Recognition of a DUF309 domain-containing protein by a nanobody

The site on this DUF309 domain-containing protein from Jeotgalibacillus posed a mixed chemical problem. Its helices presented glutamates and basic residues beside aromatic and aliphatic side chains, so a binder had to cover nonpolar surface while leaving the neighbouring charges paired or hydrated. All structures and changes in binding described here were predicted, not measured.

Target sequence: MAVVHYPDAYVQFLVHFHGDRDYFECHEILEEYWKEHTDREKNSVWVGLIQLAVALYHHRRRNNKGAATMIRQSKQKITSFSPECEELALDSKDLIKLISEIEGAILTGSPYQSVVLPLTDSALIKVCKNECRRSGYTWGNDSNLSDPELIDRHKLRDRSEVISMRNQALLNRSKLNGGPERHE

Starting nanobody sequence: QVQLVESGGGVVQAGGSLRLSCAASGSTSDISRMAWYRQAPGNVRRLVAAISRSERRINYEDSVRGRFTISRDNAENTVSLQMNSLKPEDTAIYYCNVGGFDMDTGDFFDSWGQGTQVTVSS

Residues are numbered sequentially along each chain, not by an antibody scheme. Every replacement was made in the nanobody, on the best design so far, and was carried forward only where stated.

(1) Gly106 to Gln enlarged a CDR3 residue that only grazed target Gln51, Met70 and Gln73. The replacement was predicted to weaken binding. No reliable pose emerged, so contacts could not explain the loss.

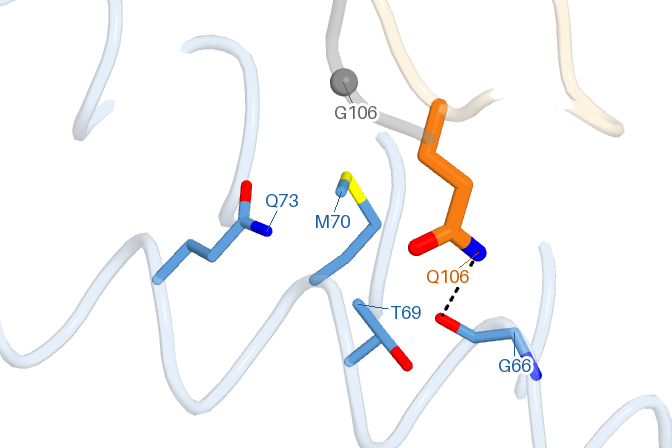
Gly106 to Gln near target Thr69, Met70 and Gln73, with the old residue gray, the new orange and the target's residues blue. Each close-up shows one of several predicted models, with close polar atoms joined by dashes; the text follows the consensus of the predictions, so the two can differ.

(2) Gly106 to Glu put a charge at the same position, near target Met70 and Gln73. Compared with the best design so far, this variant showed a large loss of predicted affinity. Its pose was also uncertain. Both results suggested that the loop needed glycine's small size or backbone freedom.

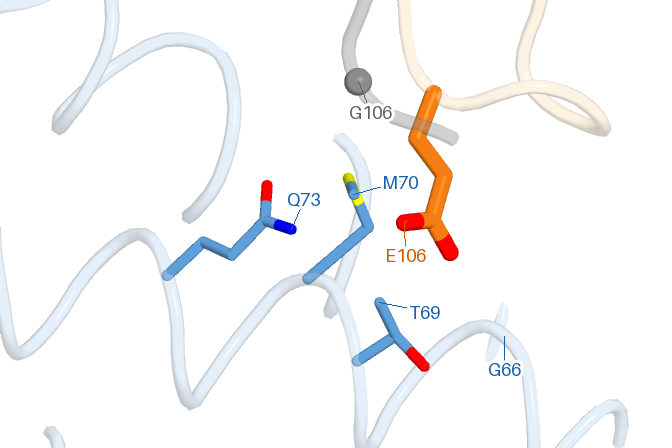
Gly106 to Glu near target Thr69, Met70 and Gln73.

(3) Arg33 to Asn in CDR1 accompanied Gly100 to Tyr in CDR3. The arginine had lain against target Glu32 and Lys35 and paired with Glu36; the glycine backbone had hydrogen-bonded to target Glu31. The variant was predicted to rank below the best design so far. Both new residues merely brushed the target, and either lost interaction could have mattered.

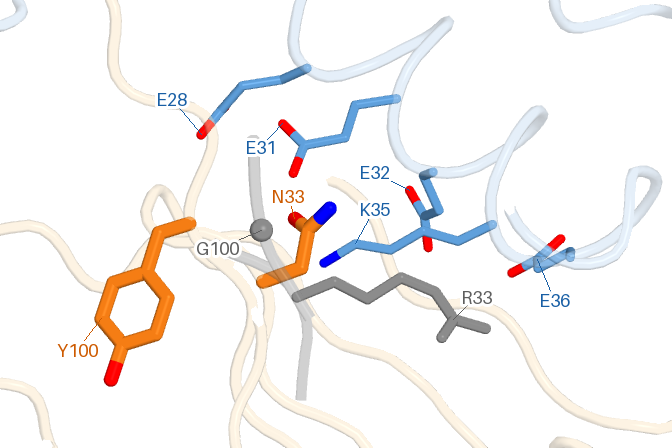
Arg33 to Asn and Gly100 to Tyr, with target Glu31, Glu32, Lys35 and Glu36.

(4) Ser54 to Met lengthened a CDR2 residue in marginal contact with target Glu25, Glu28 and Arg153. In silico, affinity was on par with the best design so far. Methionine rested against target Arg153, apparently to little benefit.

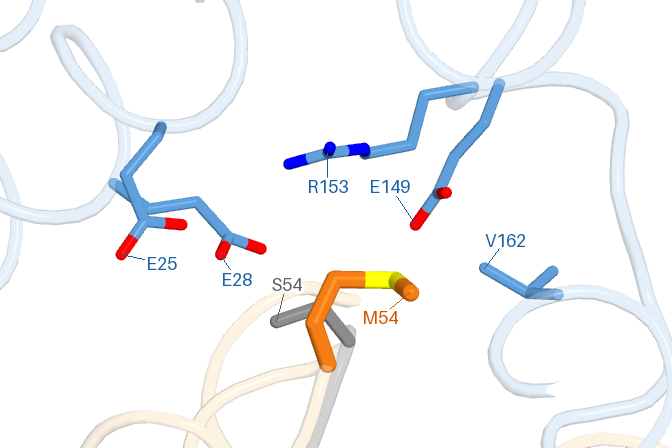
Ser54 to Met, with target Glu25, Glu28 and Arg153.

(5) Gly100 to Ser and Asp110 to Leu altered CDR3, where the glycine backbone had bonded to target Glu31 and the aspartate had paired with target Lys35. Together they greatly weakened predicted binding. No dependable pose resulted; crowding at the glycine and removal of the charge were both possible causes.

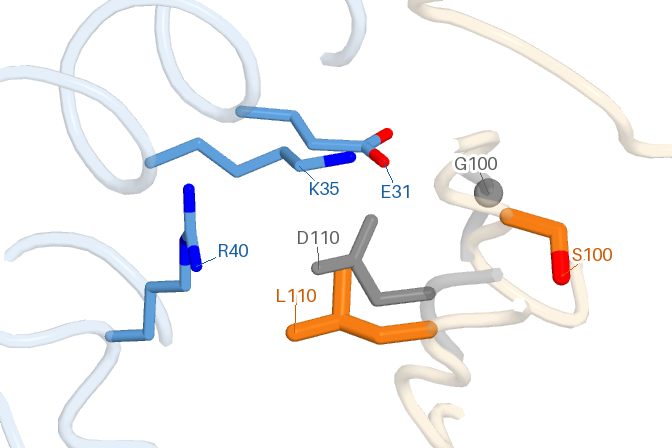
Gly100 to Ser and Asp110 to Leu, with target Glu31, Lys35 and Arg40.

(6) Met103 to Tyr changed a CDR3 residue lying against target Phe24, Val54 and Tyr57, its backbone bonded to His58. The variant gained predicted affinity over the best design so far and was carried forward. Tyrosine kept those contacts, added packing with target His27, His58 and His154, and hydrogen-bonded to His27. A ring with a polar tip probably suited this histidine-lined surface.

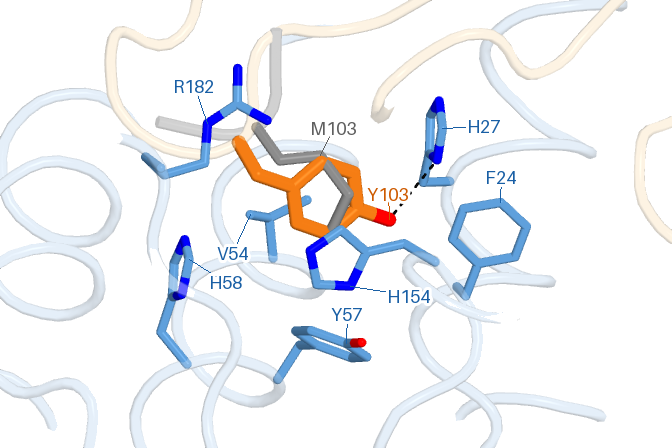
Met103 to Tyr among target Phe24, His27, Val54, Tyr57, His58 and His154.

(7) Asp30 to Ser and Ser32 to His changed CDR1. The aspartate had skimmed target His154, while the serine had touched target Glu28 and hydrogen-bonded to Glu31. Prediction placed the variant alongside the best design so far. Ser30 made no lasting contact, and His32 settled against target Phe24 and His27, perhaps an even exchange.

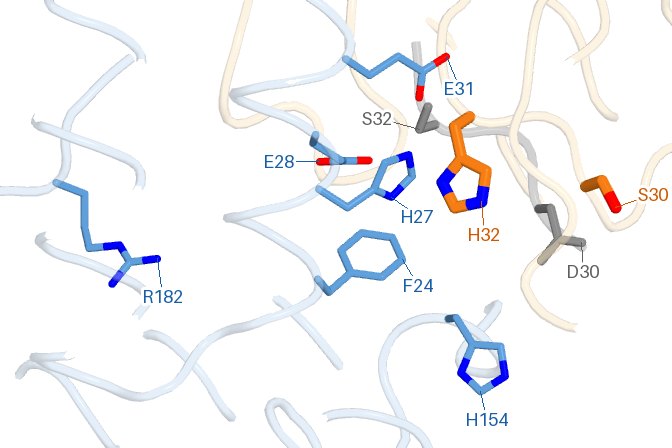
Asp30 to Ser and Ser32 to His, with target Phe24, His27, Glu28 and Glu31.

(8) Ser54 to Asn accompanied Arg57 to Lys in CDR2. The serine had scarcely met the target, whereas the arginine had paired with target Glu25 and lain against Ile29. Computed affinity declined. The pose shifted: Asn54 found no steady partner, and Lys57 paired with target Glu36, which lost its bonds to binder Arg33 and Tyr37. Conserving charge apparently did not suffice to preserve this network.

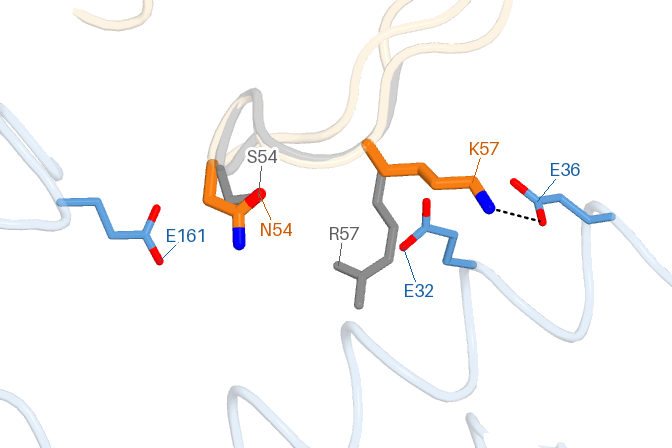
Ser54 to Asn and Arg57 to Lys near target Glu32 and Glu36, with the old binder laid onto the new pose.

(9) Arg33 to Leu came with Phe109 to Leu in CDR3. The arginine had formed salt bridges with target Glu32 and Glu36; the phenylalanine had grazed target Lys35. The pair greatly strengthened predicted binding, and both were carried forward. Leu33 packed against target Glu28, Glu31 and Glu32, plausibly on their methylene groups, while Leu109 only brushed Glu31. This variant alone could not apportion the gain.

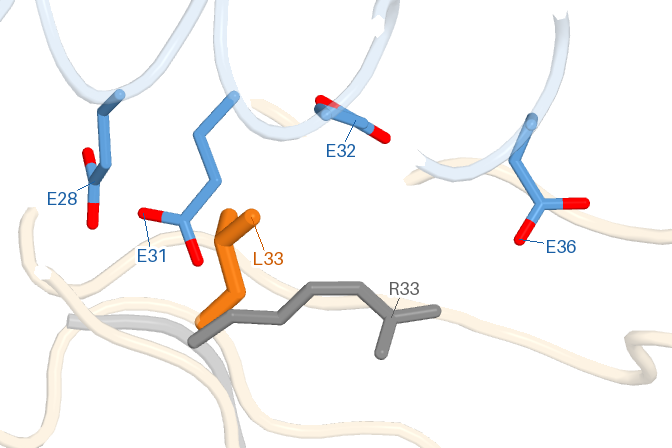
Arg33 to Leu, with target Glu28, Glu31, Glu32 and Glu36.

(10) Leu33 to Arg removed the leucine lying across target Glu28, Glu31 and Glu32, leaving binder Leu109 in place. Against the best design so far, the variant lost predicted affinity. Arginine again paired with target Glu32 and Glu36, but binder Arg57 lost its bridge to Glu32. Nonpolar packing here seemed worth more than ion pairs, which carry a desolvation cost.

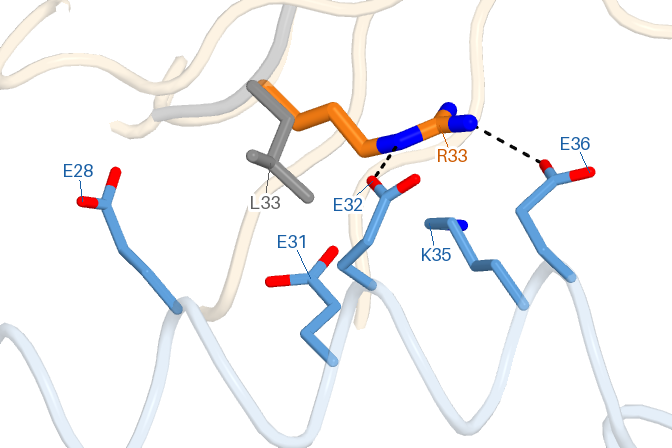
Leu33 to Arg, with target Glu28, Glu31, Glu32, Lys35 and Glu36.

(11) Arg53 to Ser shortened a CDR2 residue that had touched target Phe24 and Arg157 and bonded to the backbone of Leu156. The variant was predicted to rank above the best design so far and was carried forward. Serine retained the Phe24 contact and a backbone bond to target Glu28, adding a side-chain bond to that glutamate. Relief of repulsion from Arg157 probably also helped.

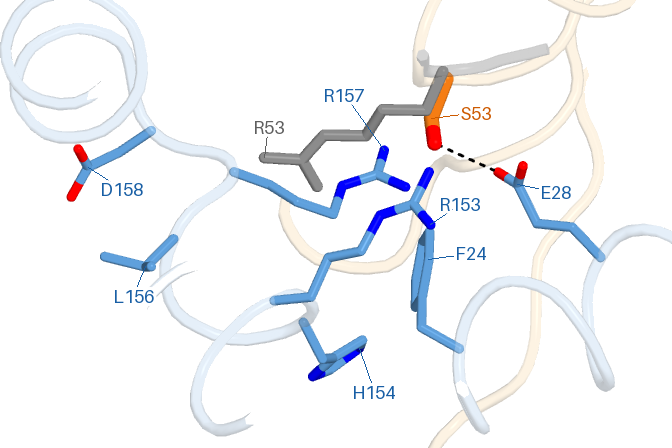
Arg53 to Ser, with target Phe24, Glu28, Leu156 and Arg157.

(12) Leu33 to Gln and Ser53 to His replaced the leucine on target Glu28, Glu31 and Glu32 and the serine bonded to Glu28. In silico, affinity fell sharply. Gln33 hydrogen-bonded to target Lys35 but packed only against Glu32; His53 reached target Arg157 but lacked the side-chain bond to Glu28. Either loss could have contributed.

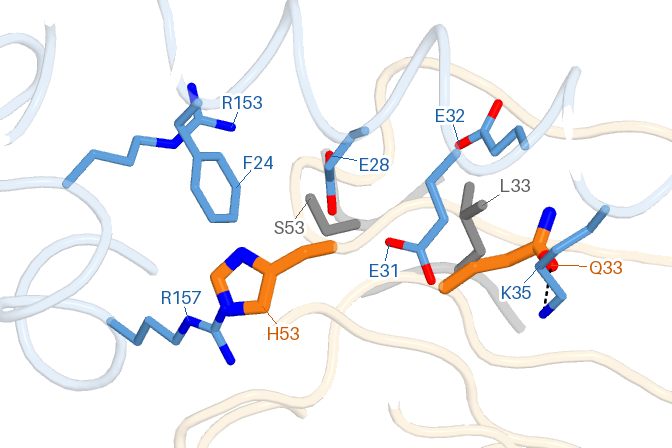
Leu33 to Gln and Ser53 to His, with target Glu28, Glu32, Lys35 and Arg157.

(13) Gly100 to Met added a side chain where the binder's backbone bonded to target Glu31. It severely weakened predicted binding. No trustworthy pose was obtained, but the result, like the earlier variants bearing Tyr or Ser here, suggested little room for a side chain.

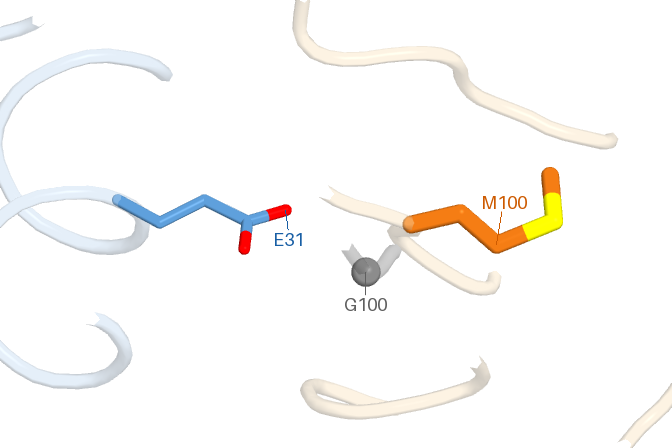
Gly100 to Met beside target Glu31, with the variant laid onto the earlier design's pose.

(14) Tyr103 to Met removed the ring seated among target His27, Val54, Tyr57, His58 and His154. Relative to the best design so far, the variant showed a large loss of computed affinity. Methionine touched target Phe24 but gave up the His27 hydrogen bond and packing with His58 and His154, supporting their inferred importance.

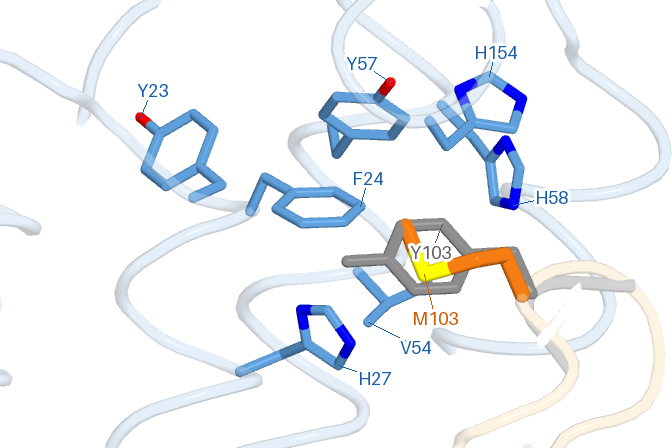
Tyr103 to Met among target Phe24, His27, Tyr57, His58 and His154.

(15) Ser53 to Thr added a methyl group beside target Phe24 and Glu28, while Phe108 to Tyr added a hydroxyl to a CDR3 ring contacting target Glu31, Trp34, Lys42, Val47 and Ile50. Prediction ranked the variant far below the best design so far. The pose shifted; Thr53 kept serine's contacts, but Tyr108 lost Ile50. The hydroxyl may have suited this nonpolar patch poorly, although neither replacement was tested alone.

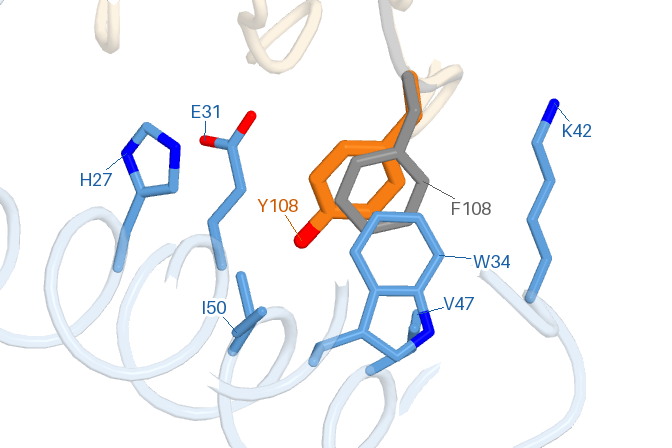
Phe108 to Tyr, with target Trp34, Lys42, Val47 and Ile50.

(16) Ser32 to Gly in CDR1 and Ser52 to Ile in CDR2 changed residues that had, respectively, pressed against and grazed target Glu28. Modelled affinity declined steeply. Ile52 took over the Glu28 contact, while binder Leu33 lost its packing with target Glu31 and Glu32, and binder Ile31 its backbone bond to target Arg157. The pair may have unseated CDR1.

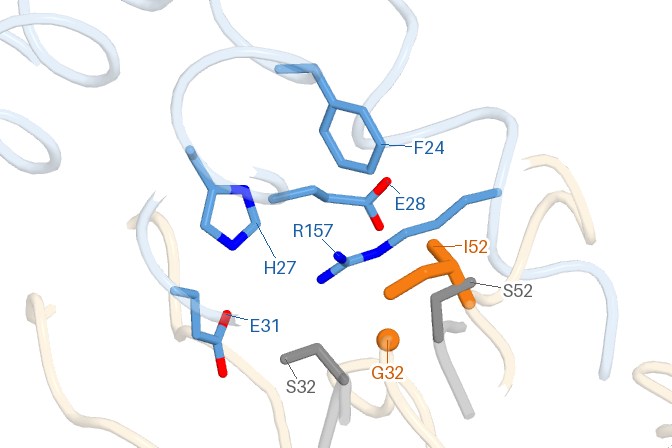
Ser32 to Gly and Ser52 to Ile, with target Glu28, Glu31 and Arg157.

(17) Asp104 to Ala removed a CDR3 charge at the fringe of target His58, Asn63, Thr69 and Met70. It left predicted binding essentially unchanged. Alanine likewise made only glancing contact, suggesting that the carboxylate had contributed little.

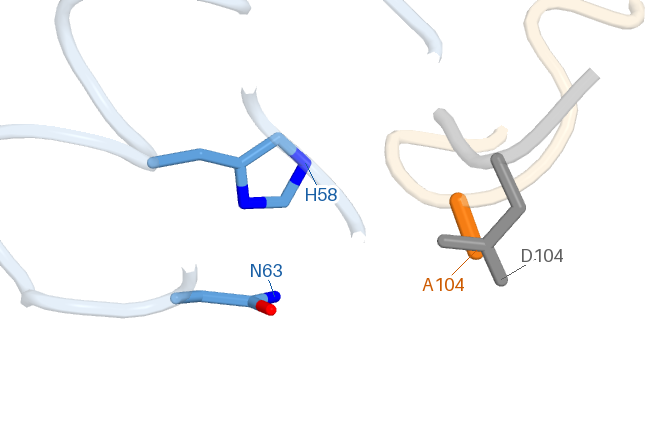
Asp104 to Ala, with target His58 and Asn63.

The best design overall was variant 11, which combined Arg33 to Leu, Arg53 to Ser, Met103 to Tyr and Phe109 to Leu. It was predicted to bind far better than the starting nanobody, with a confidently modelled interface.

Final sequence: QVQLVESGGGVVQAGGSLRLSCAASGSTSDISLMAWYRQAPGNVRRLVAAISSSERRINYEDSVRGRFTISRDNAENTVSLQMNSLKPEDTAIYYCNVGGFDYDTGDFLDSWGQGTQVTVSS

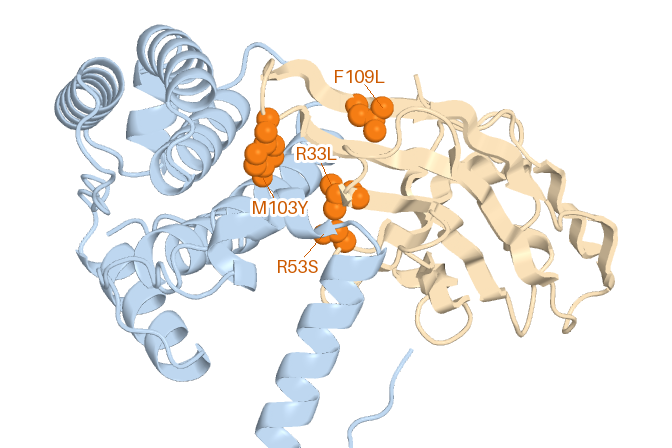
The final complex, with the target pale blue, the binder pale orange and side chains differing from the start as orange spheres.

The predictions favored an aromatic CDR3, with Tyr103 among the target's histidines, Phe108 against target Trp34, Val47 and Ile50, and the unvaried Phe101 against target Ile50, Val54 and Met70. Along the target's acidic helix they favored binder Leu33 for packing and a small hydrogen-bonding Ser53, with Ser32 retained beside Glu28 and Arg57 supplying salt bridges to Glu25, Glu28 and Glu32. They disfavored side chains in place of binder Gly100 and Gly106, and arginine at position 33 or at position 53, close to target Arg157. Less certainly, since the evidence came from paired replacements, they argued against lysine at binder position 57, bulk at 52 and a hydroxyl on the ring at 108.